Nanobody variants against a Selenomonas phage protein

The target is a phage protein from Selenomonas, possibly a single domain of it: MKKIIGGKKYDTETAKELGHKDNINGRDIIACNDMNYQESTLYLKKTGEFFLHRNGGANTPYYDEAIEPITEDEAKRWAENAMTVEEYEAIWGEVEE

The starting nanobody, numbered sequentially along its chain: QVQLVESGGGLVQAGDSLRLSCAASGRSGVILTMGWFRQAPGKERERVASIEIVDDDTDYADSVKGRFTISRDNAKRTLYLQMNTLKPEDTAVYYCAAENSGGVTYWGQGTQVTVSS

All structures and binding outcomes described here are computed rather than measured.

The first variant carries Val30Ala in the binder's CDR1, and it scores above the starting design. Val30 lies against the target's hydrophobic Leu44, Phe50 and Trp92. Alanine gives up those contacts, and its backbone forms a hydrogen bond to target Glu72. Binder Leu32 also reaches target Leu44, while binder Ser101 meets target Gly48 and hydrogen bonds to Glu72. The smaller side chain may let the neighboring loops settle closer. This variant becomes the current lead.

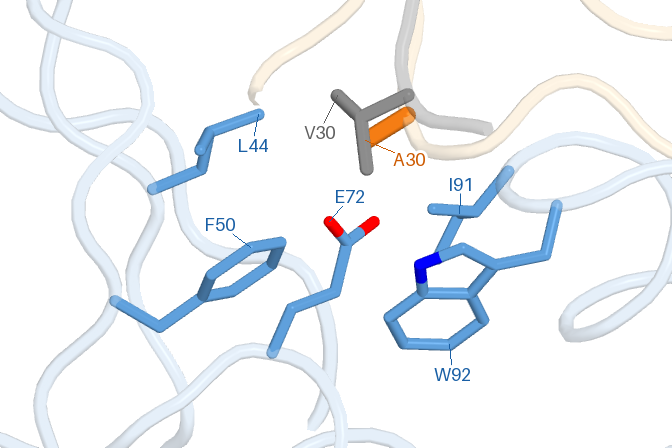
Val30Ala beside target Leu44, Phe50, Glu72 and Trp92, with the old side chain in gray, the new one in orange and target residues in blue. The close-ups each come from a single predicted structure, whose polar contacts are dashed; some don't hold up in repeat predictions, and the text doesn't count them.

With Thr105Glu in CDR3, predicted binding is reduced. Thr105 has no lasting contact with the target, and the variant cannot be placed reliably, so the contacts do not explain the loss. Threonine stays.

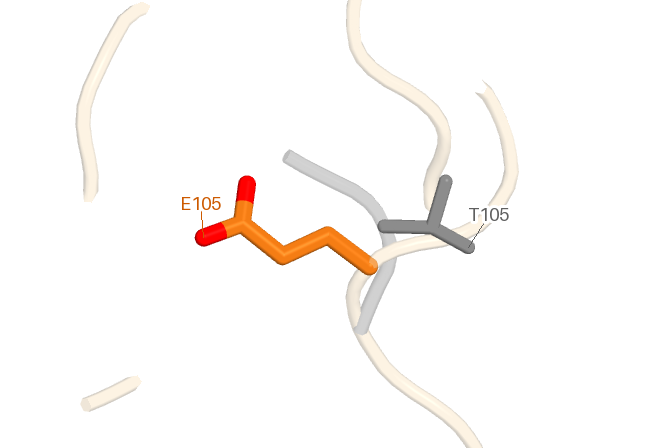
Thr105Glu, with no target residue near enough to be drawn.

Ser28Lys in CDR1 and Ser101Pro in CDR3 together score far below the current lead. Ser28 shares a backbone hydrogen bond with target Trp92, and Ser101 engages target Gly48 and Glu72. No dependable binding geometry emerges for the variant. Proline lacks serine's hydrogen bond donors and restricts the loop, which could cost the Glu72 bond, but its effect cannot be separated from the lysine's.

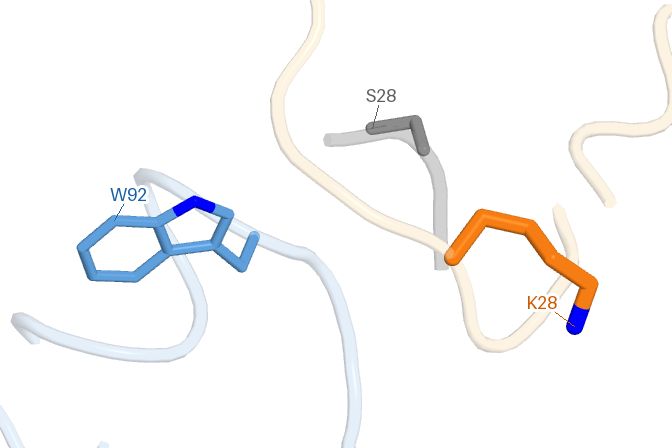
Ser28Lys next to target Trp92.

Pairing Arg27Lys in CDR1 with Ser101Thr gives a predicted gain. Arg27 only grazes target Trp92, Gly93 and Glu94, whereas Lys27 forms a salt bridge with target Glu96. Thr101 keeps serine's contacts with target Gly48 and Glu72 and adds Phe50, plausibly through its extra methyl group. The backbone of binder Gly26 also gains a hydrogen bond to target Glu94. Either replacement could be responsible, and both are carried forward.

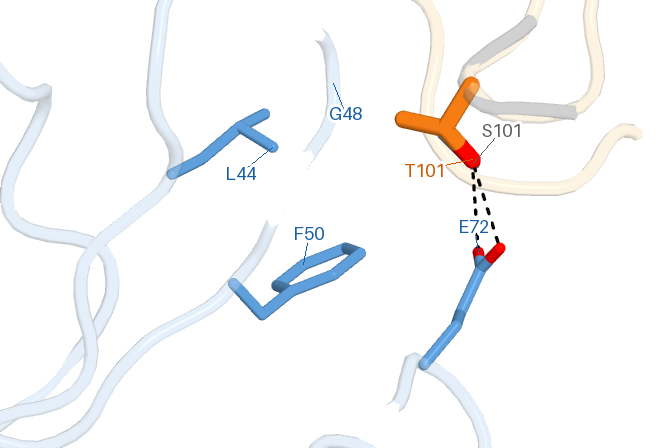
Ser101Thr among target Leu44, Gly48, Phe50 and Glu72.

The CDR1 replacements Gly26Ser and Leu32Gly, made together, are strongly disfavored by the calculation. In the current lead, Gly26 hydrogen bonds through its backbone to target Glu94, and Leu32 rests against target Leu44 and Gly48. The variant's position on the target is uncertain. Removing the leucine side chain would strip away a hydrophobic contact and loosen the loop, though this pair does not isolate that effect.

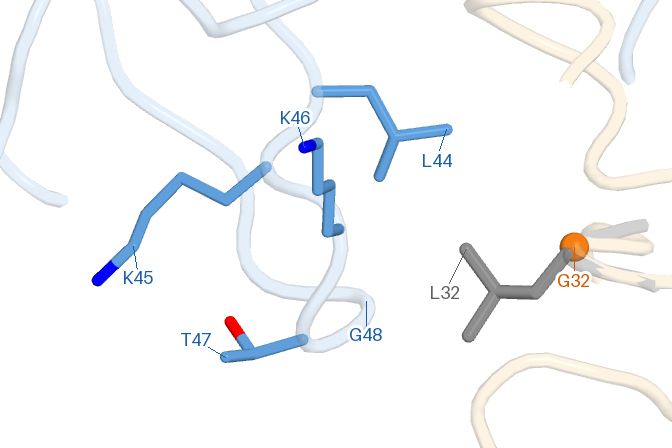
Leu32Gly laid onto the earlier design's pose, near target Leu44, Lys46 and Gly48.

Ile53Tyr in CDR2 is predicted to stabilize the complex. Isoleucine just brushes target Lys16, while tyrosine lies against Lys16, Leu18 and Leu44. Its ring appears long and broad enough to cover the two leucines and the hydrocarbon part of the lysine. The backbone hydrogen bond between binder Ser28 and target Trp92 is lost, yet the variant becomes the current lead.

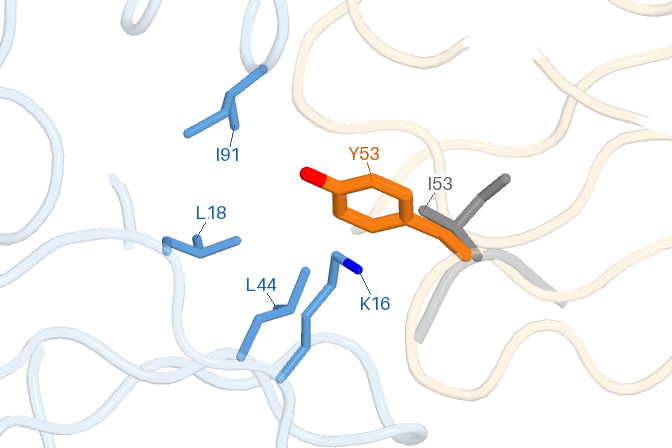
Ile53Tyr with target Lys16, Leu18, Leu44 and Ile91.

At the neighboring CDR2 position, Val54Gln brings a large predicted loss. Valine nestles among target Ala15, Lys16, Leu44 and Lys46, and with glutamine the calculation finds no reliable arrangement. A longer, polar side chain probably fits poorly in a space suited to a compact, nonpolar one.

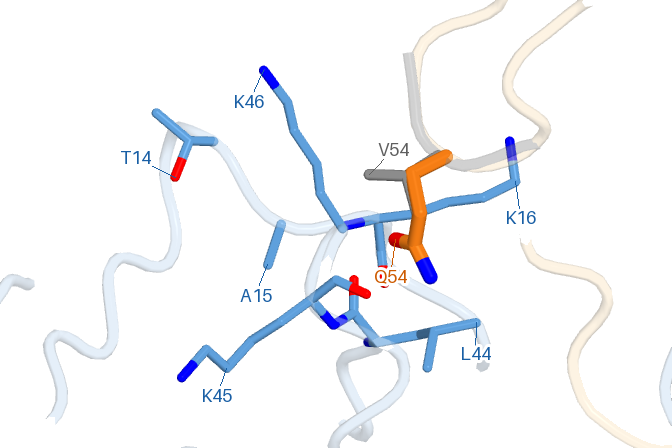
Val54Gln overlaid on the earlier design's pose, among target Ala15, Lys16, Leu44 and Lys46.

A variant combining Gly26Tyr and Val54Asp scores far below the current lead. Its contacts cannot be assigned with confidence. Tyrosine adds bulk where Gly26 pairs with the backbone of target Glu94, and aspartate puts a charge into valine's niche. Target Lys16 and Lys46 might seem to invite an acid, but valine probably uses their nonpolar stems, where burying a charge is costly. Either replacement may contribute.

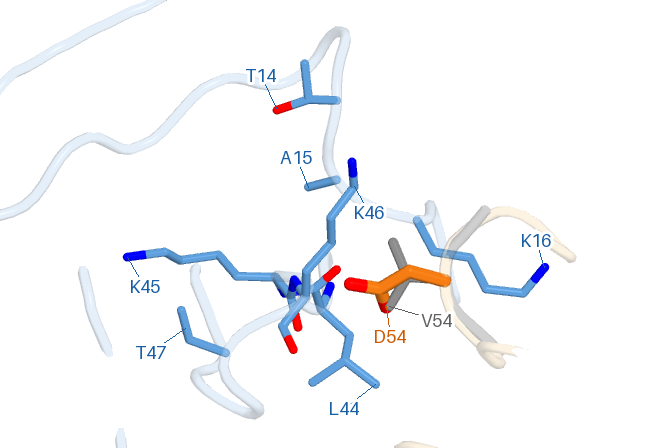
Val54Asp on the earlier design's pose, with target Ala15, Lys16, Leu44 and Lys46.

When Gly26Asp is combined with Leu32Gln, predicted binding is greatly reduced. The variant has no well-defined placement, so the fate of the contacts from Gly26 to target Glu94 and from Leu32 to target Leu44 and Gly48 is unknown. Aspartate could be repelled by the glutamate, and glutamine could be too polar for the leucine's site.

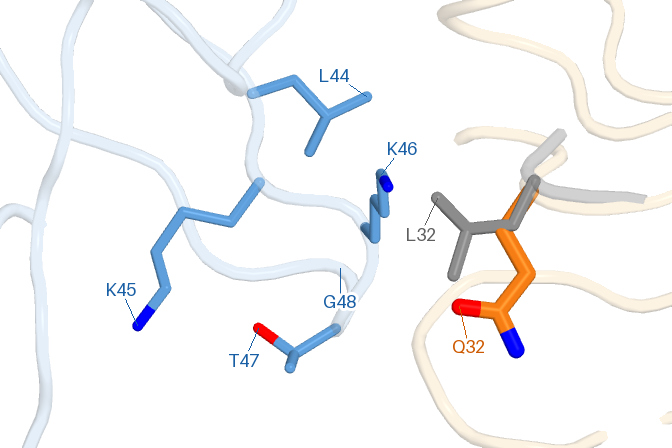
Leu32Gln superimposed on the earlier design's pose, alongside target Leu44 through Gly48.

Ala30Ile is predicted to destabilize the complex severely. The backbone hydrogen bond to target Glu72 disappears, and isoleucine contacts target Leu44, Phe50, Ile91 and Trp92. That looks like a good hydrophobic match, but binder Leu32 loses target Leu44, and binder Thr101 loses its packing against target Gly48 and Phe50. This roughly reverses the changes seen with Val30Ala, suggesting that a branched side chain here makes its own contacts at its neighbors' expense. Alanine is retained.

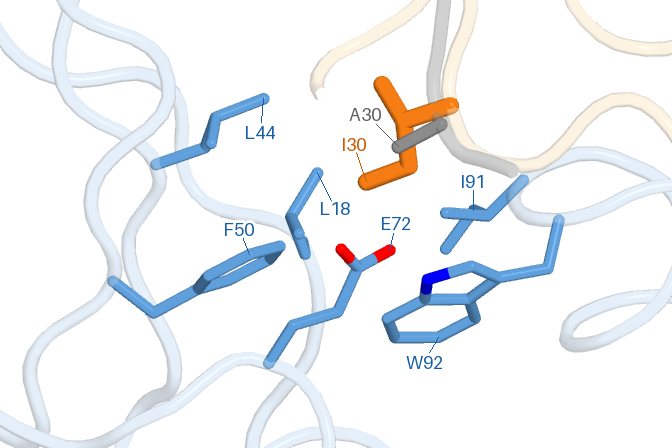
Ala30Ile facing target Leu44, Phe50, Glu72, Ile91 and Trp92.

Ser28Lys with Leu32Phe produces a large predicted loss. Ser28 now makes only glancing contact with target Trp92, while Leu32 still sits against target Leu44 and Gly48. The modelled complex is too uncertain to show new contacts. A rigid ring may not fit the leucine's space, but Ser28Lys has now appeared in two strongly disfavored pairs and could also be the cause.

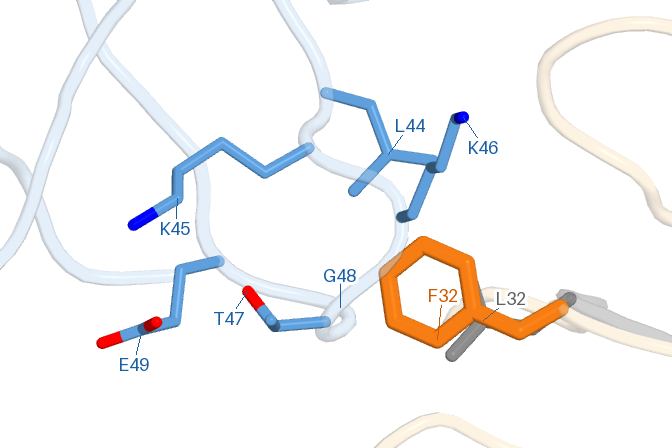
Leu32Phe laid onto the earlier design's pose, beside target Leu44 through Glu49.

Tyr53Asn and Thr101Leu, introduced together, are heavily disfavored, and no trustworthy placement results. Asparagine lacks the ring that covers target Lys16, Leu18 and Leu44. Leucine needs more room than threonine beside target Gly48 and Phe50 and has no hydroxyl to offer Glu72. Both changes could plausibly hurt, and neither is kept.

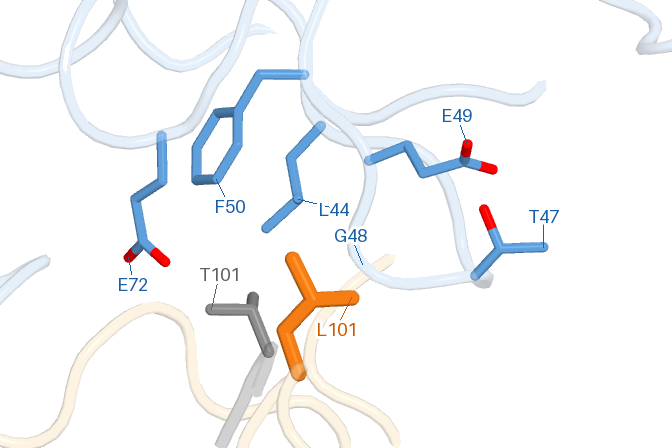
Thr101Leu overlaid on the earlier design's pose, near target Leu44, Gly48, Phe50 and Glu72.

Leu32Met leaves predicted binding essentially unchanged. Methionine preserves the contacts with target Leu44 and Gly48 and also reaches Lys46. A flexible, nonpolar side chain of similar size seems able to do the same job, with no clear benefit from the added contact. The current lead keeps leucine.

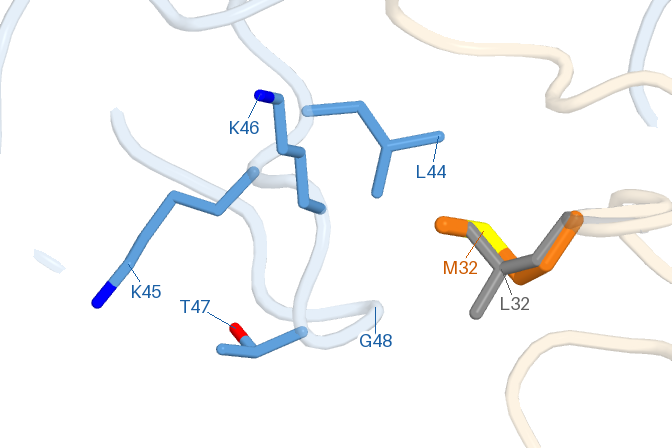
Leu32Met with target Leu44, Lys46 and Gly48.

Combining Gly26Ser with Glu99Arg in CDR3 improves predicted binding. Where glycine offers only a backbone hydrogen bond to target Glu94, serine lies against Gly93 and Glu94 and hydrogen bonds to the Glu94 backbone. Binder Ala30 gains contact with target Trp92, and binder Arg77 gains a hydrogen bond to the backbone of target Ile91. Binder Leu32 shifts from target Leu44 to Lys46, and binder Gly29 loses its backbone bond with target Trp92.

Neither glutamate nor arginine at position 99 touches the target consistently, but an indirect effect of the charge reversal is possible, so serine cannot take sole credit. The result does point toward Leu32Gly as the problem in the earlier Gly26Ser pair, although that was a different background. Both replacements enter the current lead.

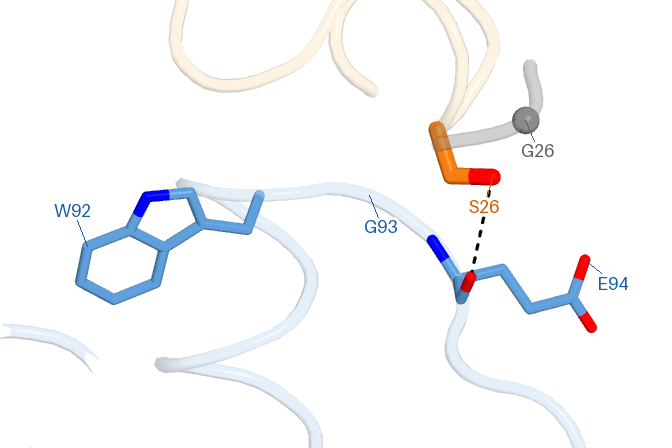
Gly26Ser beside target Trp92, Gly93 and Glu94.

Thr101Gly scores below the current lead. Threonine contacts target Leu44, Gly48 and Phe50 and hydrogen bonds to Glu72, whereas glycine only skims Thr47 and Gly48. Binder Ala30 trades target Trp92 for a backbone bond to Glu72, binder Leu32 moves from target Lys46 back to Leu44, and binder Ser26 loses target Gly93. These adjustments apparently cannot make up for a side chain that supplies both packing and a polar bond.

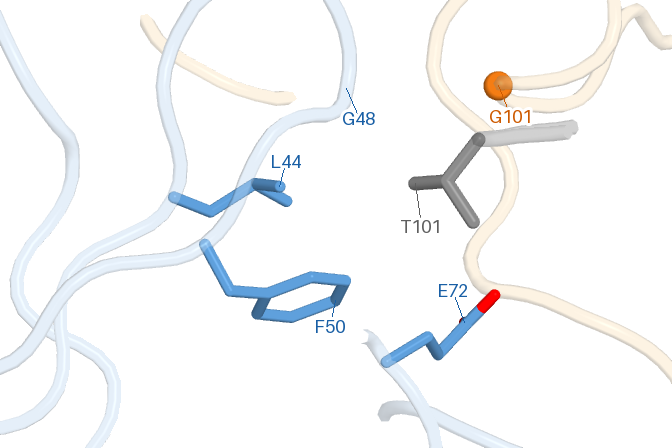
Thr101Gly with target Leu44, Gly48, Phe50 and Glu72.

With Tyr53Ser, predicted binding is sharply reduced. Serine makes a backbone hydrogen bond to target Lys16, but the ring's packing against Lys16, Leu18 and Leu44 is gone. Binder Leu32 again exchanges target Lys46 for Leu44. This single replacement supports the idea that tyrosine's value lies in the surface it covers, which a small hydroxyl-bearing residue cannot match.

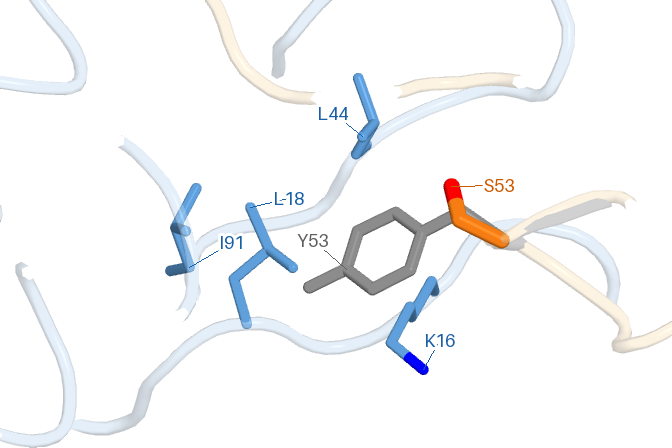
Tyr53Ser near target Lys16, Leu18, Leu44 and Ile91.

Leu32Ser is strongly disfavored by the calculation. Leucine rests against target Lys46 and Gly48 in the current lead, and the serine variant cannot be positioned with any certainty. Since methionine is tolerated, the likely reason is that serine is too small and polar for this site.

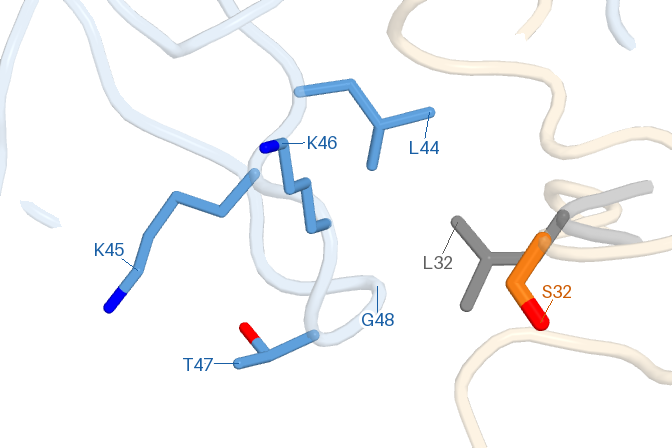
Leu32Ser on the earlier design's pose, alongside target Leu44 through Gly48.

The best design overall carries Gly26Ser, Arg27Lys, Val30Ala, Ile53Tyr, Glu99Arg and Ser101Thr. It scores far above the starting nanobody, and its interface is predicted with confidence.

Its sequence is: QVQLVESGGGLVQAGDSLRLSCAASSKSGAILTMGWFRQAPGKERERVASIEYVDDDTDYADSVKGRFTISRDNAKRTLYLQMNTLKPEDTAVYYCAARNTGGVTYWGQGTQVTVSS

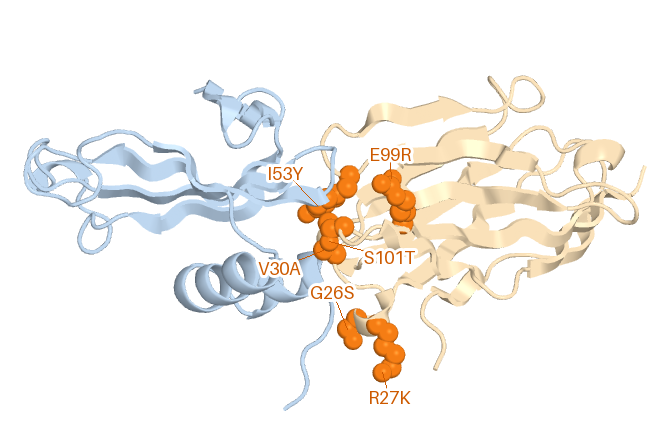
The whole final complex, with the target in pale blue, the binder in pale orange and the side chains that differ from the start as orange spheres.

The predictions favor a binder that covers the surface around target Leu44 with closely fitted side chains. In CDR2, that means a large aromatic residue such as tyrosine at position 53, over target Lys16, Leu18 and Leu44, and a compact, nonpolar valine at 54. In CDR1, position 32 suits leucine or methionine beside target Gly48, while position 30 does best with a small alanine next to target Ile91 and Trp92. In CDR3, threonine at 101 combines packing against target Leu44, Gly48 and Phe50 with a hydrogen bond to Glu72.

Around this center, the favored design has polar links from binder Ser26 and framework Arg77 to the backbones of target Glu94 and Ile91, respectively, and a salt bridge from binder Asp55 to target Lys46, although positions 55 and 77 are never varied. The predictions argue against branched bulk at binder position 30, serine at 32 or 53, glutamine at 54, glycine at 101 and glutamate at 105. Tyrosine or aspartate at 26, lysine at 28, glycine, glutamine or phenylalanine at 32, asparagine at 53, aspartate at 54, and proline or leucine at 101 are also suspect, though each is tested only as part of a pair.